The target is a putative pre-16S rRNA nuclease from Gammaproteobacteria.

Target sequence: MPDTPDPERTSGTLLGFDFGTRKIGVAVGQTLTGTATPLETLELVNHKPDWVRIEQLINEWQPQALVVGLPLDVDDSETDATQPALRFSRQLEGRFHLTVHLADERFTSFEARDRLGHRAKRLEDYDAVAAKLILETWFNER

Starting binder sequence: GLSPAERADLRRRLLIRKTFTEQFIAKAKKMKAELIGKHEAHGAGWSEEDLAQFERQLKEIIDVIAMDEATLAATLQKLRELAQ

Backbone model:
Amino acid sequence: MPDTPDPERTSGTLLGFDFGTRKIGVAVGQTLTGTATPLETLELVNHKPDWVRIEQLINEWQPQALVVGLPLDVDDSETDATQPALRFSRQLEGRFHLTVHLADERFTSFEARDRLGHRAKRLEDYDAVAAKLILETWFNER
Amino acid sequence: GLSPAERADLRRRLLIRKTFTEQFIAKAKKMKAELIGKHEAHGAGWSEEDLAQFERQLKEIIDVIAMDEATLAATLQKLRELAQ
Repeated sequence: MPDTPDPERTSGTLLGFDFGTRKIGVAVGQTLTGTATPLETLELVNHKPDWVRIEQLINEWQPQALVVGLPLDVDDSETDATQPALRFSRQLEGRFHLTVHLADERFTSFEARDRLGHRAKRLEDYDAVAAKLILETWFNER
Repeated sequence: GLSPAERADLRRRLLIRKTFTEQFIAKAKKMKAELIGKHEAHGAGWSEEDLAQFERQLKEIIDVIAMDEATLAATLQKLRELAQ
């Protein structure tokens, strides 16, 4: 029998993305250890992701899969950010031929995001820290 | 080659990779030790299925450590080359 991938067993390095219309936060993590660290914040030019820089990050880190935060309202309804994040995830999958997981952002601790947001805002890396939180949330749900 | 700005950026990125890889290795080695400790404490009572699961988990951790150690070695070599 050919090996069947275990859908709950994503091992190795992951890149996480906090997509926004002006900025994209990027983080790296490892599923075995459940650890993540912020990498950088990318700016969009003419409302387009910096695909050259994203490709460089993918080549540098050789992730096994990607994670994109999916913003939803508390009642499962979409927000204005939901469809852009879904479009970005489809673009990642199409361009790089990697599995893209969606992480539900509703269950990230408000207090943790608020505290990290204040500290990251002064360091101008808030979006990269949000991407770290997205990866940590995804790890905790597995 | 690289301009001075490009060299500085590459060095910064390699240092981030070094630090994160070192953290991966430390965490994975701790997980390995904890798994081995569970086997030493309780393994005599484990079923064959439990023992097979332990062996699969241990192999996965060992393989990840080896991969991360290879990544760290390559990262350190690149940092030495940039120091030239």

All structures and binding changes here are computed predictions, not laboratory measurements.

## Mutant 1: M31Q

Following M31Q, in the binder's first helix, the predicted complex is less stable. M31 rests against target L32 and T33, whereas the glutamine mutant cannot be placed reliably. A polar amide probably suits that leucine less well than methionine does. The starting design remains the baseline.

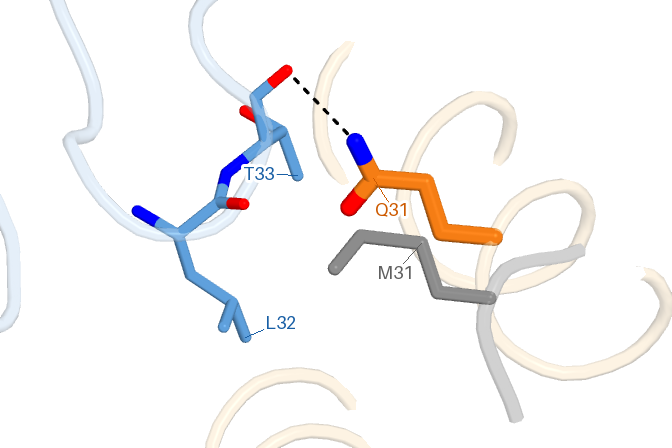
M31Q beside target L32 and T33, with the old side chain gray, the new one orange and target residues blue. Each close-up shows one of several predicted models, with close polar atoms joined by dashes; the discussion ignores those that don't recur across predictions.

## Mutant 2: V64L

V64L, in the second helix, makes the binder far superior to the baseline in predicted binding. Valine touches only target L32, while the longer leucine also reaches Q30, plausibly filling the space better. The binder shifts too: its F20 trades target V28, G29 and T35 for L39, its F24 gains target V28, and its M67 meets target G12. V64L joins the baseline.

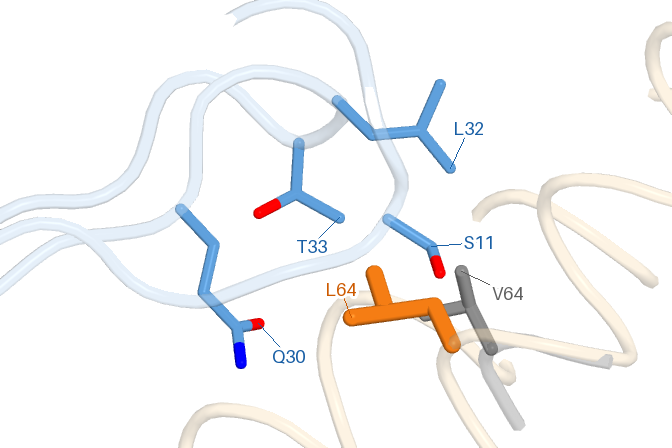
V64L among target S11, Q30, L32 and T33.

## Mutant 3: F24H

With F24H, predicted binding weakens sharply. F24, in the first helix, lies against target V28, Q30 and T35, but with histidine no dependable arrangement emerges. The imidazole may give up phenylalanine's packing without placing its nitrogens where they could compensate.

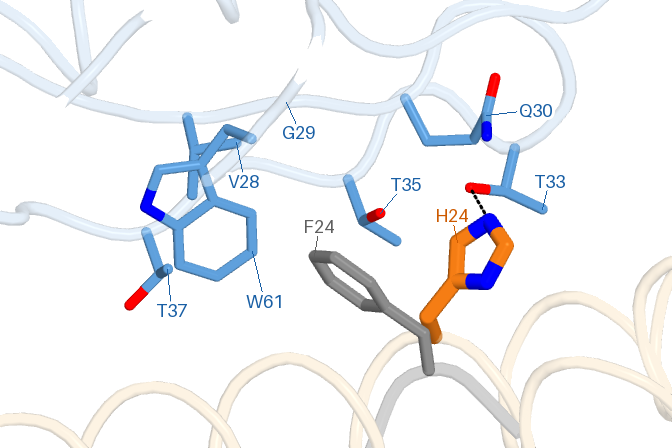
F24H with target residues including V28, Q30 and T35.

## Mutant 4: D9E

The D9E mutant is predicted to bind much like the baseline. Neither acid makes lasting contact with the target from this first-helix position, so the extra length likely has nothing to act on. D9 stays.

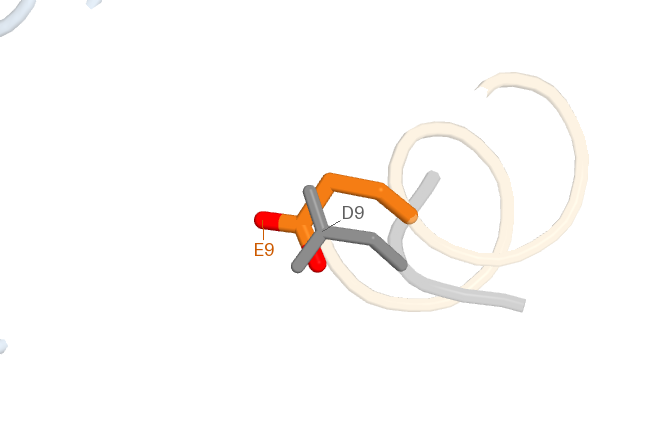
D9E, with no target residue near enough to draw.

## Mutant 5: M31H

The M31H mutant is expected to associate far less readily than the baseline. Histidine keeps methionine's contact with target T33 but loses L32, and binder M67 leaves target G12. Together with M31Q, this suggests that target L32 needs a flexible, nonpolar partner here.

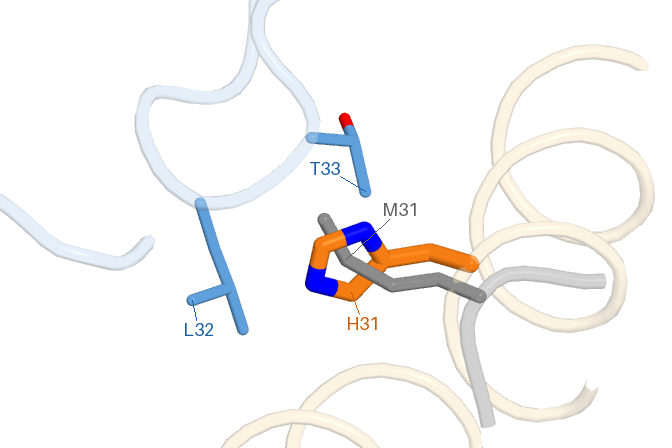
M31H beside target L32 and T33.

## Mutant 6: R13Q

Following R13Q, the modelled complex is much less stable. R13, in the first helix, forms a salt bridge with target E60 despite sitting near the positive target R53. Neutral glutamine leaves the binder's placement uncertain, suggesting that the bridge is worth more than relief from that repulsion.

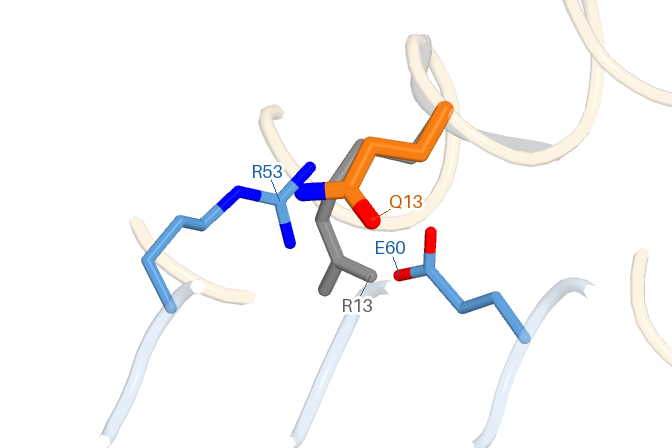
R13Q overlaid on the baseline pose, near target R53 and E60.

## Mutant 7: D68N

D68N makes the binder far inferior to the baseline in predicted binding. D68, in the second helix, hydrogen-bonds to target Q30, while asparagine holds no consistent contact. The binder moves, and its F24 exchanges target V28 and T35 for L32. Since the two side chains are similar in size, the carboxylate's strength as a hydrogen-bond acceptor may be what matters.

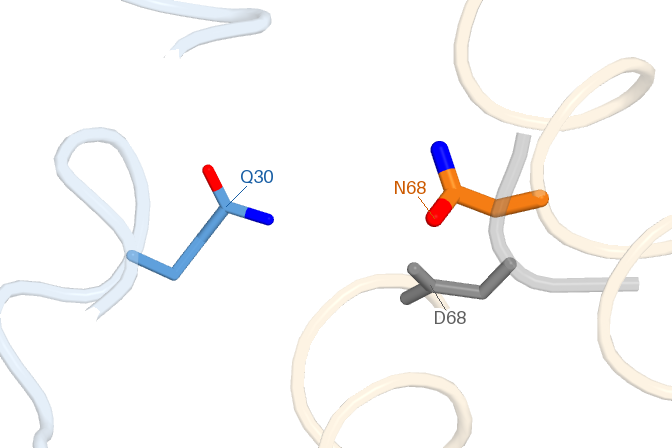
D68N beside target Q30.

## Mutant 8: A33V

With A33V, predicted binding holds steady. Neither alanine nor valine engages the target from this first-helix site, which probably explains why the added bulk is tolerated. The mutation is not carried forward.

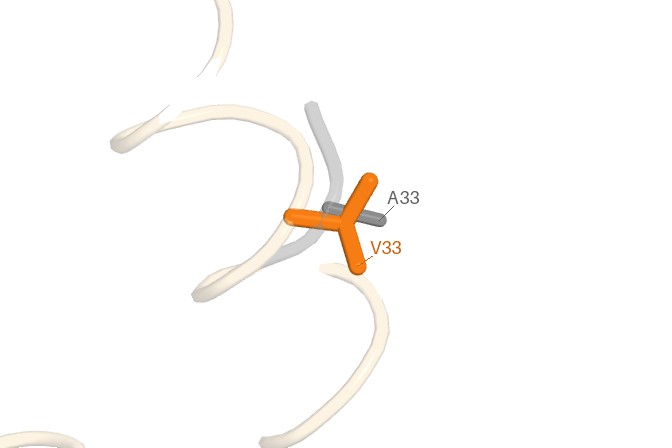
A33V, with no target residue close enough to show.

## Mutant 9: R13D

The R13D mutant is predicted to bind far worse. Arginine's salt bridge to target E60 is no longer possible, and no reliable pose is found. Aspartate could in principle attract target R53, but it would also put a negative charge near target E60.

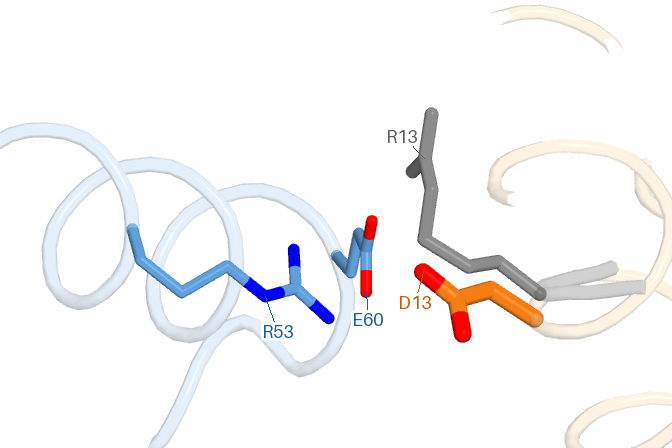
R13D superimposed on the baseline pose, with target R53 and E60.

## Mutant 10: D68H

The D68H mutant is expected to associate much less readily than the baseline. Histidine only grazes target Q30, where aspartate makes a hydrogen bond. In the shifted pose, binder I16 gains target L39, but binder F24 again loses target V28 and T35. Both replacements suggest that D68 helps hold the baseline in register.

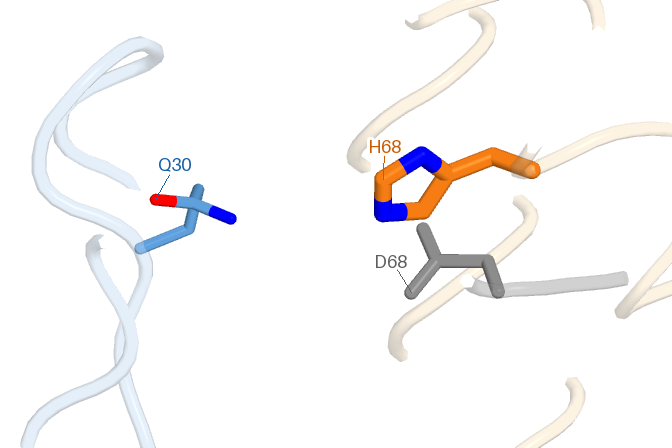
D68H next to target Q30.

## Mutant 11: E60A

Following E60A, in the binder's second helix, the computed complex is less stable. Both glutamate and alanine touch target L32, so the contacts do not explain the decline. The binder keeps its E60.

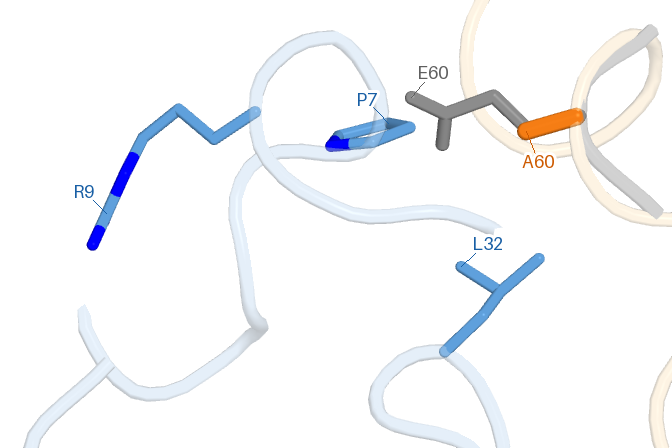
Binder mutation E60A near target P7, R9 and L32.

## Mutant 12: M67F

M67F leaves predicted binding on par with the baseline. At this second-helix position, methionine lies against target G12, while phenylalanine meets target Q62 instead. One contact seems to substitute for the other, and M67 is retained.

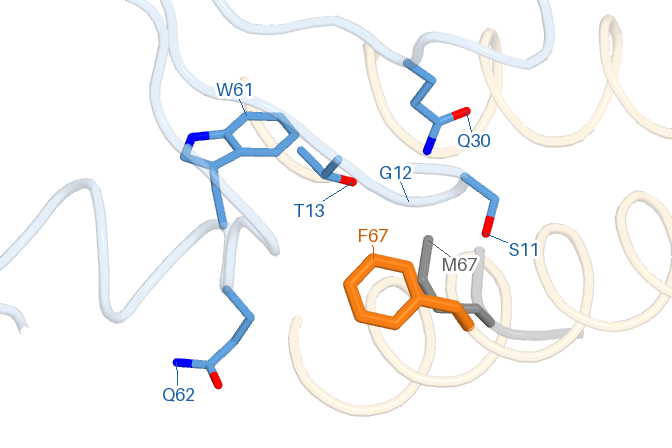
M67F with target residues including G12 and Q62.

## Mutant 13: R13V

With R13V, predicted binding weakens greatly. Short, nonpolar valine cannot reproduce the salt bridge to target E60, and the mutant has no convincing placement. Amide, acidic and hydrophobic replacements all fare poorly, pointing to a need for arginine's charge, its reach or both.

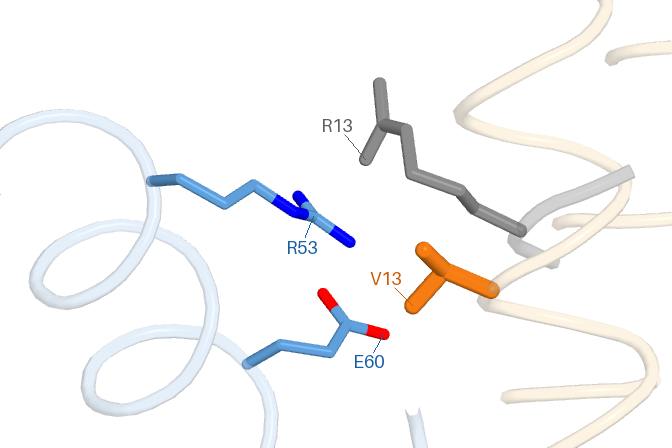
R13V near target R53 and E60.

## Mutant 14: A28H

The A28H mutant binds far worse in the prediction. A28, in the first helix, just brushes target T33, and with histidine the binding geometry becomes uncertain. A ring may crowd a spot where a methyl group fits, though no reliable pose confirms a clash.

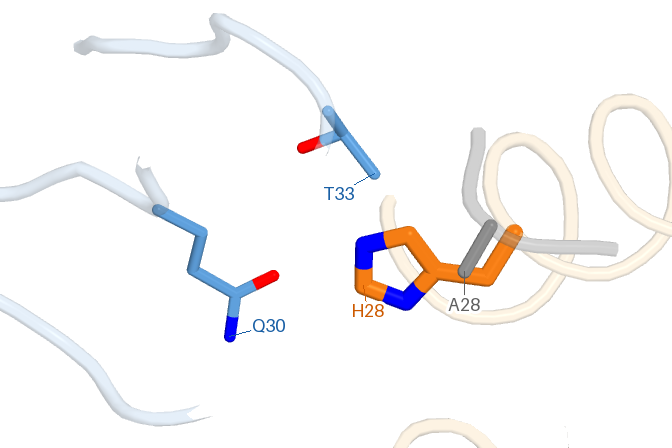
A28H overlaid on the baseline pose, beside target Q30 and T33.

## Mutant 15: L64H

The L64H mutant is expected to associate far less readily than the baseline. Histidine still touches target Q30 and L32, but the binder shifts, its F24 losing target V28 and its M67 losing target G12. Comparing valine, leucine and histidine suggests that this site rewards both reach and aliphatic character.

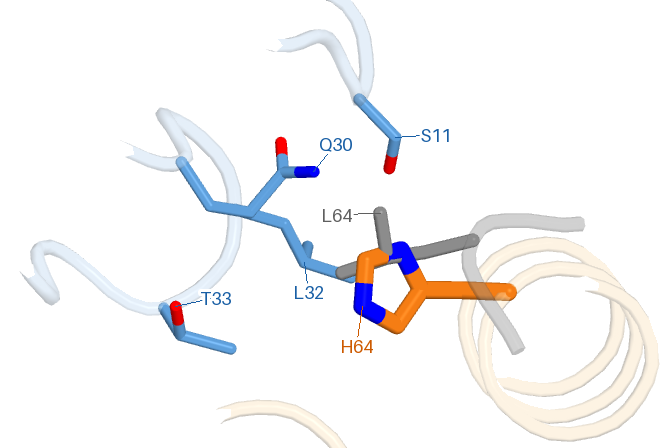
L64H among target S11, Q30, L32 and T33.

## Mutant 16: F24N

Following F24N, the predicted complex is much more stable. Phenylalanine packs against target V28, Q30 and T35; asparagine keeps Q30 and hydrogen-bonds to target T33 and T35. As the binder resettles, its F20 moves from target L39 to V28 and G29, its R12 forms a salt bridge with target E40, and its R13 escapes target R53. Binder M67 loses target G12.

The compact amide apparently offers hydrogen-bond geometry that histidine cannot, although the rearranged contacts may share in the gain. F24N is kept.

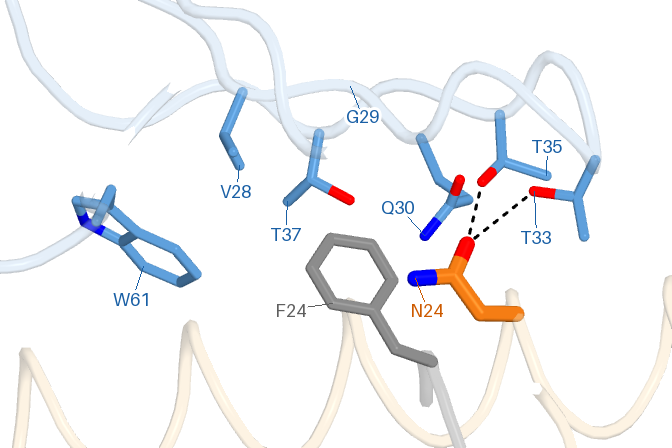
F24N with target residues including V28, Q30, T33 and T35.

## The final design

The best design is V64L+F24N, which has a confidently modelled interface and is predicted to bind far better than the start.

Final binder sequence: GLSPAERADLRRRLLIRKTFTEQNIAKAKKMKAELIGKHEAHGAGWSEEDLAQFERQLKEIIDLIAMDEATLAATLQKLRELAQ

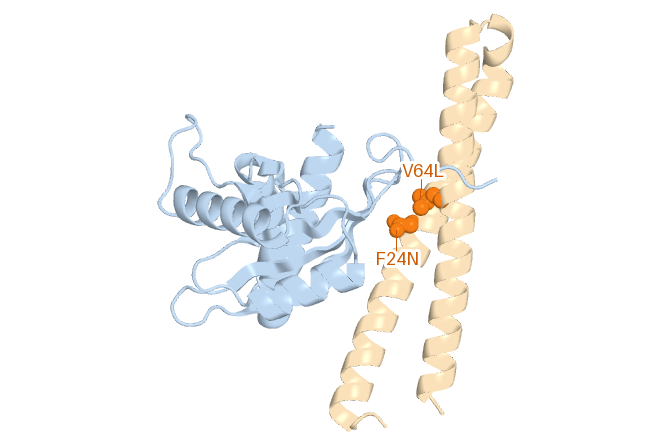
The whole final complex, with the target pale blue, the binder pale orange and the V64L+F24N side chains as orange spheres.

## What this target wants

The predictions favor nonpolar side chains around target L32, supplied by binder M31 and L64. Binder F20 covers target V28, G29, Q30, T37 and W61, although no mutant tests it. At binder position 24, they favor a small amide that hydrogen-bonds to target T33 and T35 over either ring tried.

They also favor arginine at binder position 13, paired with target E60. Other polar links are modelled but untested: binder R12 to target E40, binder R17 to the backbone of target E60, binder Q23 to target T37, and binder K27 to the backbone of target T33. The binder's acidic E60 and D68 are worth keeping, with the caveat that both are tested before F24N, and D68's bond to target Q30 is not among the final contacts.

The predictions argue against polar replacements at binder positions 31 and 64, removing the positive charge at 13, and histidine at 24, 28 or 68. The mutations tried at binder positions 9, 33 and 67 bring no predicted gain.